Biochemist: How does a nanobody grip a surface that mixes exposed backbone and greasy side chains with a run of glutamates? The target is a winged helix-turn-helix transcriptional regulator from Bacteroidota, possibly just one domain.

Target: MGGAIESLTERQVEILELIKENNKIAYREVAQRLEINNSAVQAHFDTLKEKDIIERIGDTRGYWKILKR

Starting nanobody: QVQLQESGGGLVQAGDSLRLSCAASGRPLSDYAAGWFRQAPGKEREFVAASLWLLIYADSVKGRFTISRNNAKNTVYLQMNSLKPEDTAVYYCVAIDPDNFLRGRREEYVDYWGQGTQVTVSS

Predicted complex (target, then binder):
Amino acid sequence: MGGAIESLTERQVEILELIKENNKIAYREVAQRLEINNSAVQAHFDTLKEKDIIERIGDTRGYWKILKR
Amino acid sequence: QVQLQESGGGLVQAGDSLRLSCAASGRPLSDYAAGWFRQAPGKEREFVAASLWLLIYADSVKGRFTISRNNAKNTVYLQMNSLKPEDTAVYYCVAIDPDNFLRGRREEYVDYWGQGTQVTVSS
């Protein structure tokens, strides 16, 4: 059962909105649109993956899937 | 039509806790994302928290405030701990169409508003 309902900051919700717009969005575009550096974007994506909020489907030509429970 | 009734506001001192309740009627609250906004004197309404399949908190309250809901009682709660004078505001219960949940941090996507309950935190 994955545990308790996860909580997100507003920044992490902004990332989910960007993924919803374009589920193939690159980290560089996220960084540009949110005006943060690539390593901060990576950290947010890592957190979202760790919390089972998003999942990478496929590899090179893959996309991000938002995992609703 | 959903009607929302807040309760639990009051005057407290900095560091105190309060729990706000919001009873919904008309439709099941489980059909909606449920949340809270607040409006401090002289300021625009701002998002506090929302709950559906995720919990979303404004940065200013994360770690101090906890949103929860009891769908069987058709009620949403806001537990406010470690209150500060800057938390002084009218707090509004809100209901948001699930399709707009992520956008519901912005007041123009809120579908239903409660009447508000005053929380005053003195130093």
């Amino acid at each position: 059962m994955g545990g308790a309902i996860e909580s997100l900051t507003e920044r992490q919700v902004e990332i989910l909105e960007l993924i919803k717009e374009n589920n193939k969005i690159a980290y560089r575009e996220v960084a540009q649109r949110l005006e943060i550096n690539n390593s901060a974007v990576q950290a947010h994506f890592d957190t979202l993956k760790e919390k089972d909020i998003i999942e990478r489907i496929g590899d090179t030509r893959g996309y991000w899937k938002i995992l609703k429970r | 039509q959903v009607q929302l009734q807040e309760s639990g506001g009051g005057l407290v001192q900095a560091g105190d806790s309060l729990r706000l309740s919001c009873a919904a009627s008309g439709r099941p609250l489980s059909d909606y994302a449920a949340g809270w906004f607040r409006q401090a004197p002289g300021k625009e309404r701002e998002f506090v928290a929302a709950s559906l399949w995720l919990l979303i908190y404004a940065d200013s309250v994360k770690g101090r405030f906890t949103i929860s809901r009891n769908n069987a009682k058709n009620t949403v709660y806001l537990q406010m701990n470690s209150l500060k004078p800057e938390d002084t505001a009218v707090y509004y219960c809100v209901a948001i169409d699930p399709d707009n949940f992520l956008r519901g941090r912005r007041e123009e996507y809120v579908d239903y508003w409660g009447q508000g309950t005053q929380v005053t935190v003195s130093s």

Structural biologist: Every structure and binding outcome here is computed, not measured. Numbering is sequential along each chain, not an antibody scheme. The binder's CDR2 pairs with the target strand around L8, while CDR3 meets the helix bearing E10, V13 and E17.

Biochemist: Binder L55 packs against target I5 and S7, and its backbone hydrogen-bonds to E6 and L8. Should I order L55T?

Structural biologist: No, it's predicted to bind worse, with no reliable pose. Threonine is probably too small and polar to cover I5.

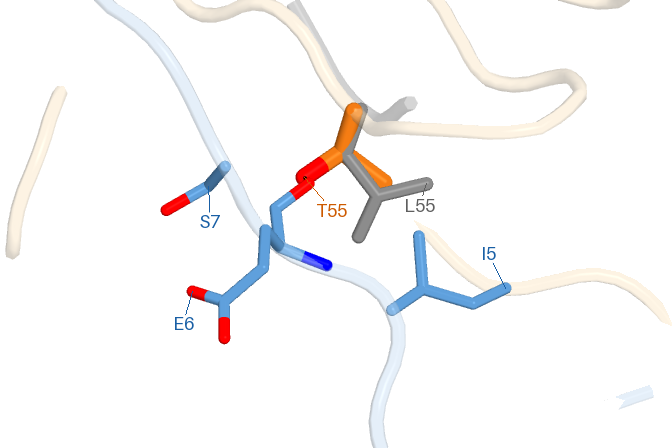
L55T beside target I5, E6 and S7, with the old side chain gray, the new one orange and target residues blue. Dashes in these pictures mark polar contacts in a single prediction; some don't hold up in repeat predictions, and the text doesn't count them.

Biochemist: Binder Y57 rests on target S7 and pairs backbones with L8. True or false: Y57S costs binding.

Structural biologist: True, in the prediction. Serine only grazes target E10, and binder R106 loses its salt bridge to E17. The ring may steady the paired strands.

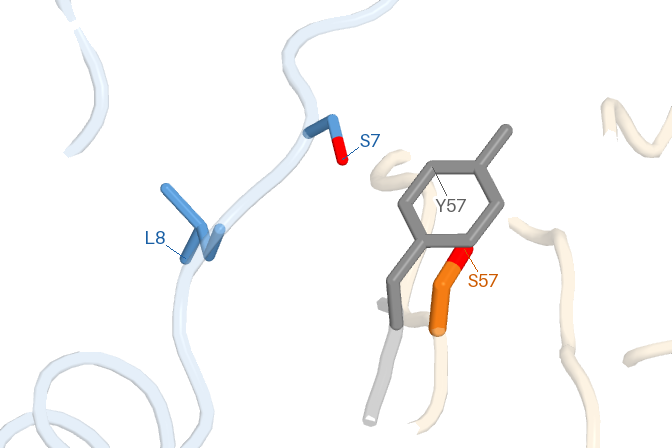
Y57S with target S7 and L8.

Biochemist: The next step combines L55F, on that strand, with R105Y and R106Y. Both arginines form salt bridges to target E17, and R105 also bridges to E10 and touches V13. Enhancing or reducing?

Structural biologist: Expected to be strongly reducing, with no convincing complex. Losing both positive charges beside an acidic helix is a plausible cause, but no mutation is isolated.

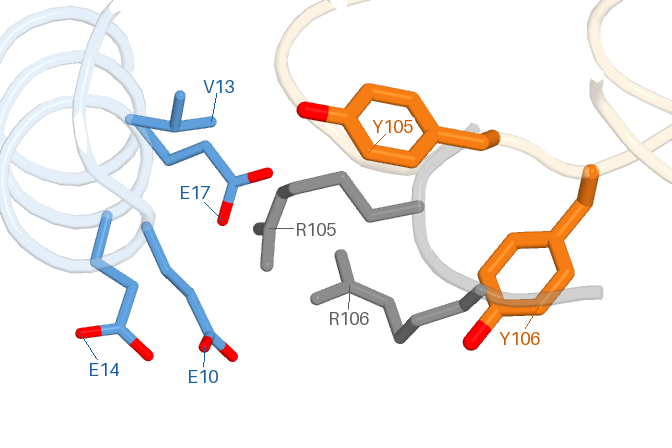
R105Y and R106Y with target E10, V13, E14 and E17.

Biochemist: Does R105H alone, at that same arginine, weaken or strengthen binding?

Structural biologist: It strengthens predicted binding and becomes the current lead. Histidine lies against target E10 without the salt bridges, while binder K62 gains contact with target S7, and binder R103 with E17. Perhaps the shorter side chain lets its neighbors settle closer.

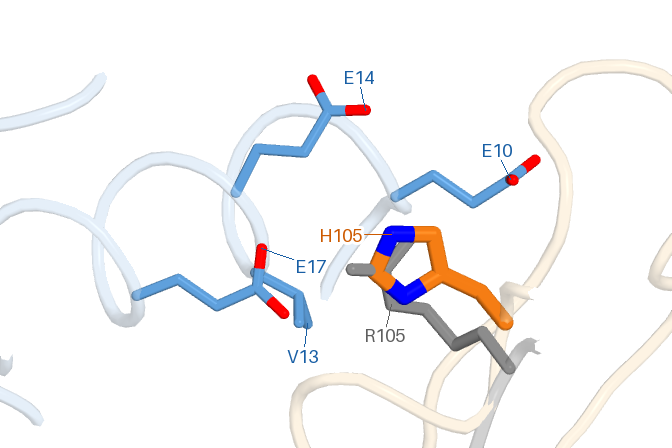
R105H with target E10, V13, E14 and E17.

Biochemist: Binder D99 just brushes target K20. Would D99L bind better or worse?

Structural biologist: Far worse, by prediction, and its placement is uncertain. So slight a contact hardly explains that. Aspartate may complement the lysine's charge or help shape CDR3.

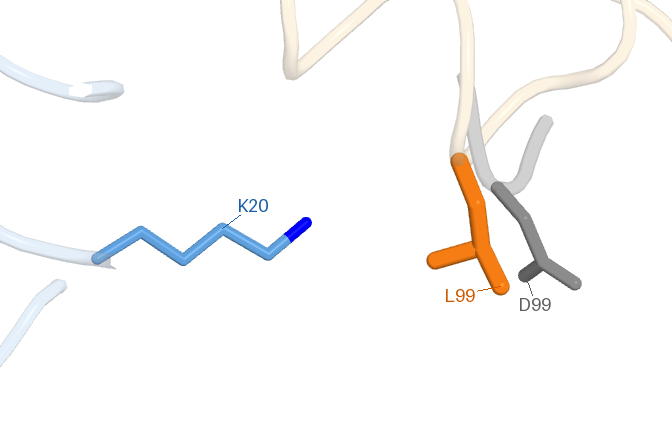
D99L, laid onto the earlier design's pose, near target K20.

Biochemist: Now Y57F, D59I and R103S together. Y57 sits on target S7 and pairs with L8, D59 skims T9 and E10, and R103 leans on E17. True or false: binding suffers.

Structural biologist: False; modelled binding improves, and this becomes the current lead. F57 adds a backbone hydrogen bond to target E10, I59 packs against T9, and S103 hydrogen-bonds to E17. Binder K62 also reaches target L8, and D99 makes a backbone hydrogen bond to K20. Removing an acid near E10 may help, though the credit can't be divided.

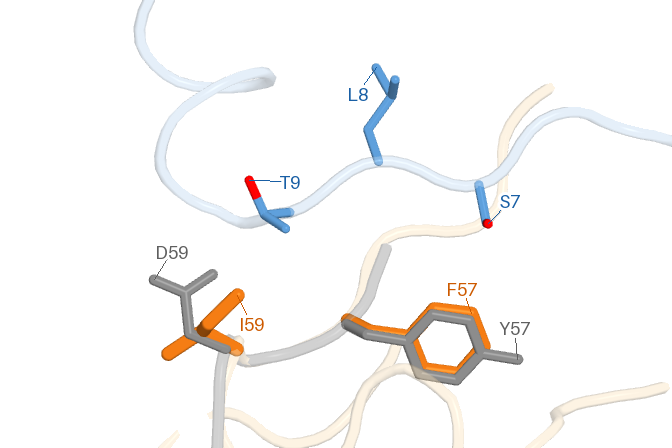
Y57F and D59I with target S7, L8 and T9.

Biochemist: What is expected of S103K, replacing the serine that bonds to target E17?

Structural biologist: A large drop in predicted affinity. Lysine touches E17 without forming a salt bridge, and the binder's D99 bond to K20 and R106 bridge to E17 both disappear. A long cation may crowd this spot, which would fit the earlier arginine being dispensable.

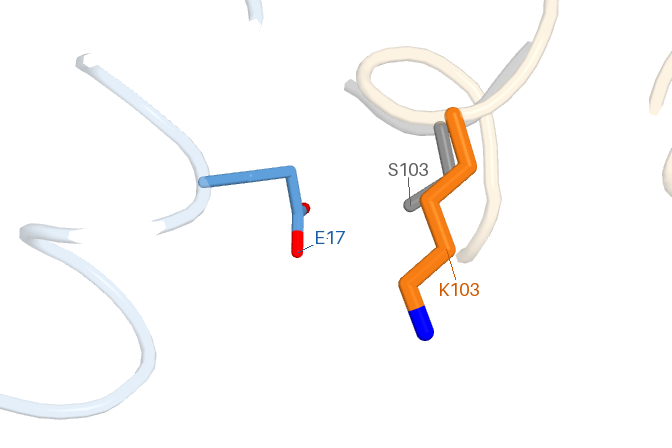
S103K with target E17.

Biochemist: Binder L54 nestles against target E6, L8 and I53. Does L54G weaken or strengthen binding?

Structural biologist: It weakens it sharply in the model, leaving no dependable pose. Glycine presumably empties a hydrophobic contact and loosens the strand.

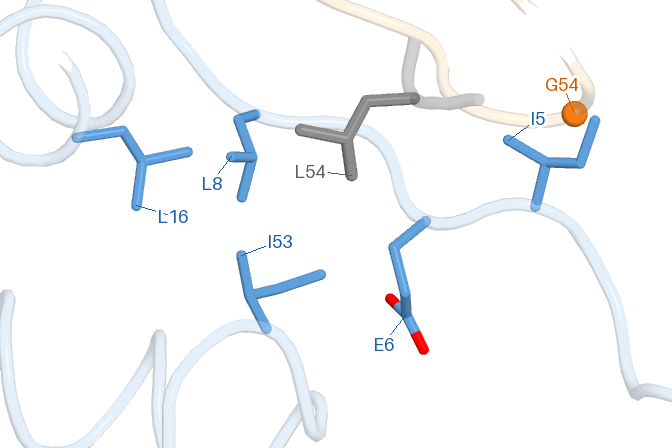
L54G, laid onto the earlier design's pose, with target I5, E6, L8, L16 and I53.

Biochemist: Consider ordering L52V, F57Y and I59V together. L52 grazes target I5, F57 covers S7 and bonds to L8 and E10, and I59 touches T9. Better or worse?

Structural biologist: Predicted to be much worse, with no settled binding mode. The mutations look conservative, and tyrosine was accommodated at 57 earlier, so the contacts don't identify a culprit.

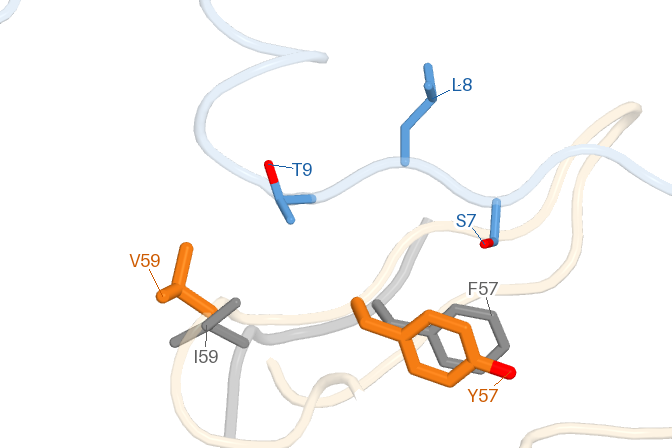
F57Y and I59V with target S7, L8 and T9.

Biochemist: Binder I56 packs against target V13. True or false: I56Q costs binding.

Structural biologist: True, the computed loss is large, and the pose becomes unreliable. A polar amide probably makes a poor partner for valine.

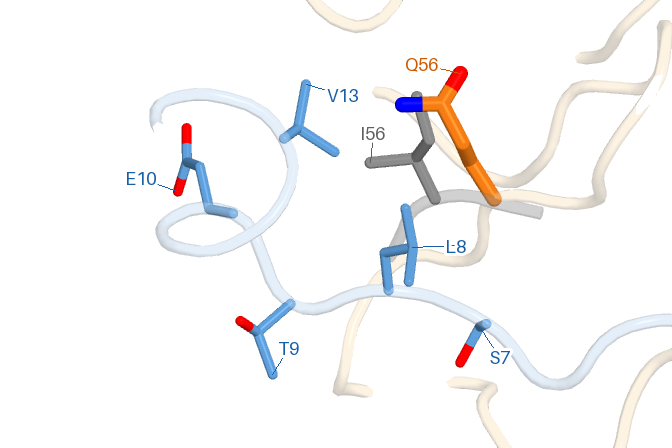
I56Q with target S7, L8, T9, E10 and V13.

Biochemist: Take W53E, F57N and R106N. Binder W53 lies on target I66 and K68, F57 on the strand, and R106 pairs with E17. Enhancing or reducing?

Structural biologist: Expected to be heavily reducing, with no credible pose. Aromatic packing and a salt bridge go at once, so I can't apportion the loss.

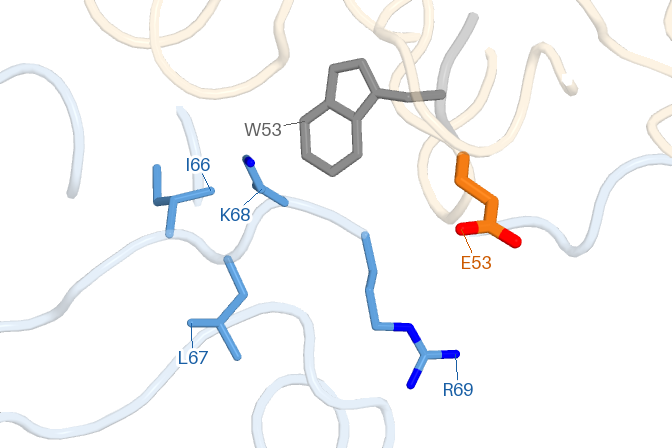
W53E with target I66, L67, K68 and R69.

Biochemist: Binder L102 touches target V13 and L16. Which way does L102F move binding?

Structural biologist: It weakens it greatly, as modelled. The ring contacts target L16, E17 and I66 but leaves V13, and binder F57 loses its backbone bond to E10. The extra bulk may push the binder out of position.

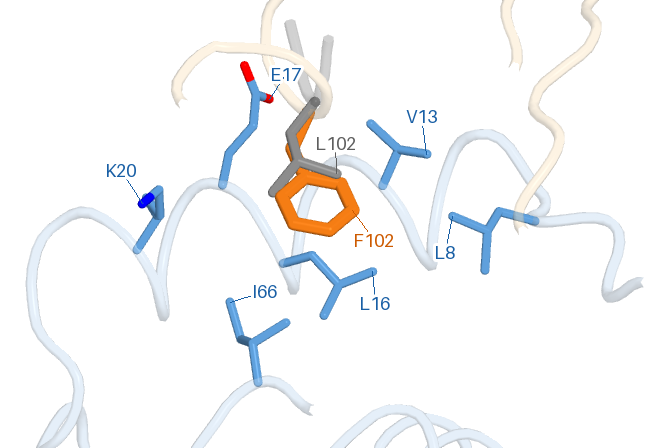
L102F with target L8, V13, L16, E17, K20 and I66.

Biochemist: Is R106G, at the salt bridge to target E17, worth ordering?

Structural biologist: No, predicted binding falls steeply and no clear pose emerges. This step isolates R106, suggesting its charge pairing matters, though glycine could also slacken the loop.

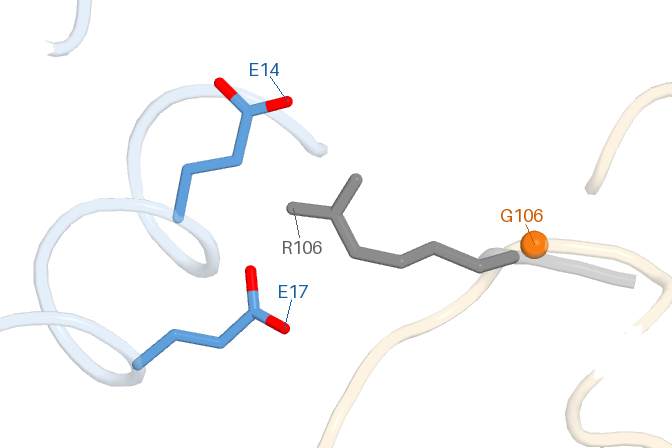
R106G, laid onto the earlier design's pose, with target E14 and E17.

Biochemist: True or false: L55F by itself, over target I5 and S7, costs binding.

Structural biologist: False; predicted binding is about the same, and the current lead stays. Phenylalanine keeps that packing and the backbone bonds to target E6 and L8. The position seems to accept either large hydrophobe, which points toward the arginine mutations in the earlier combination.

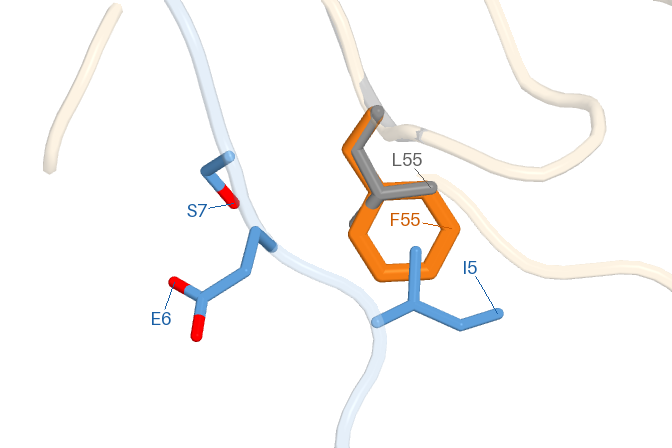
L55F with target I5, E6 and S7.

Biochemist: And L52G, where the binder's leucine only grazes target I5: enhancing or reducing?

Structural biologist: Expected to be enhancing, so it becomes the current lead. Glycine makes no lasting target contact, so contacts don't explain the gain. It might relieve strain at the start of CDR2.

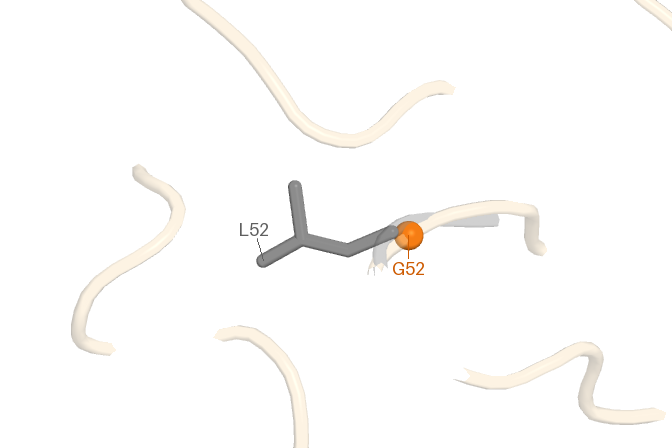
L52G, with no target residue close enough to be drawn.

Biochemist: Binder F57 covers target S7 and bonds through its backbone to L8 and E10. Does F57R weaken or strengthen binding?

Structural biologist: The prediction is marked weakening. Arginine hydrogen-bonds to S7 and keeps the L8 pairing, but loses the E10 bond. Binder I59 regains target T9, while binder K62 leaves it and H105 loses a contact it had acquired with E17. As with serine, polarity seems a poor substitute for the ring.

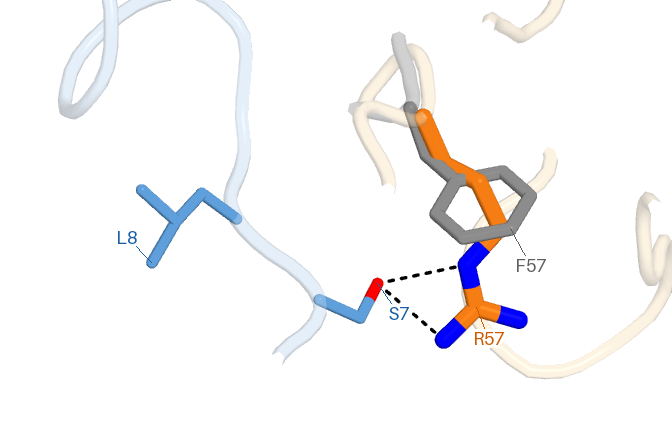
F57R with target S7 and L8.

Biochemist: Which design comes out best overall?

Structural biologist: The one carrying L52G, Y57F, D59I, R103S and R105H. It is predicted to bind far better than the start, with a confidently modelled interface.

Final nanobody: QVQLQESGGGLVQAGDSLRLSCAASGRPLSDYAAGWFRQAPGKEREFVAASGWLLIFAISVKGRFTISRNNAKNTVYLQMNSLKPEDTAVYYCVAIDPDNFLSGHREEYVDYWGQGTQVTVSS

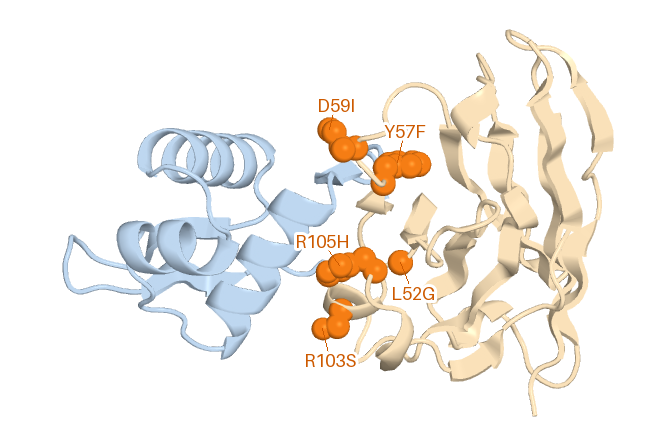
The whole final complex, target pale blue and binder pale orange, with side chains that differ from the start as orange spheres.

Biochemist: So what does this target want from a binder?

Structural biologist: The predictions favor a hydrophobic CDR2 strand pairing its backbone with target E6, L8 and E10. That means binder L54 against L8 and I53, leucine or phenylalanine at 55, isoleucine at 56 against V13, and an aromatic ring at 57, with glycine upstream at 52. W53 covers target I66 and K68, although it is never mutated alone.

In CDR3 they favor D99 near target K20, leucine at 102 against V13 and L16, and S103, H105 and R106 gathered around E17. They disfavor small or polar replacements at binder 54 through 57, leucine at 99, extra bulk at 102, and losing R106. Nor do they reward positive charge everywhere near the glutamates: serine beats lysine at 103, and histidine beats arginine at 105.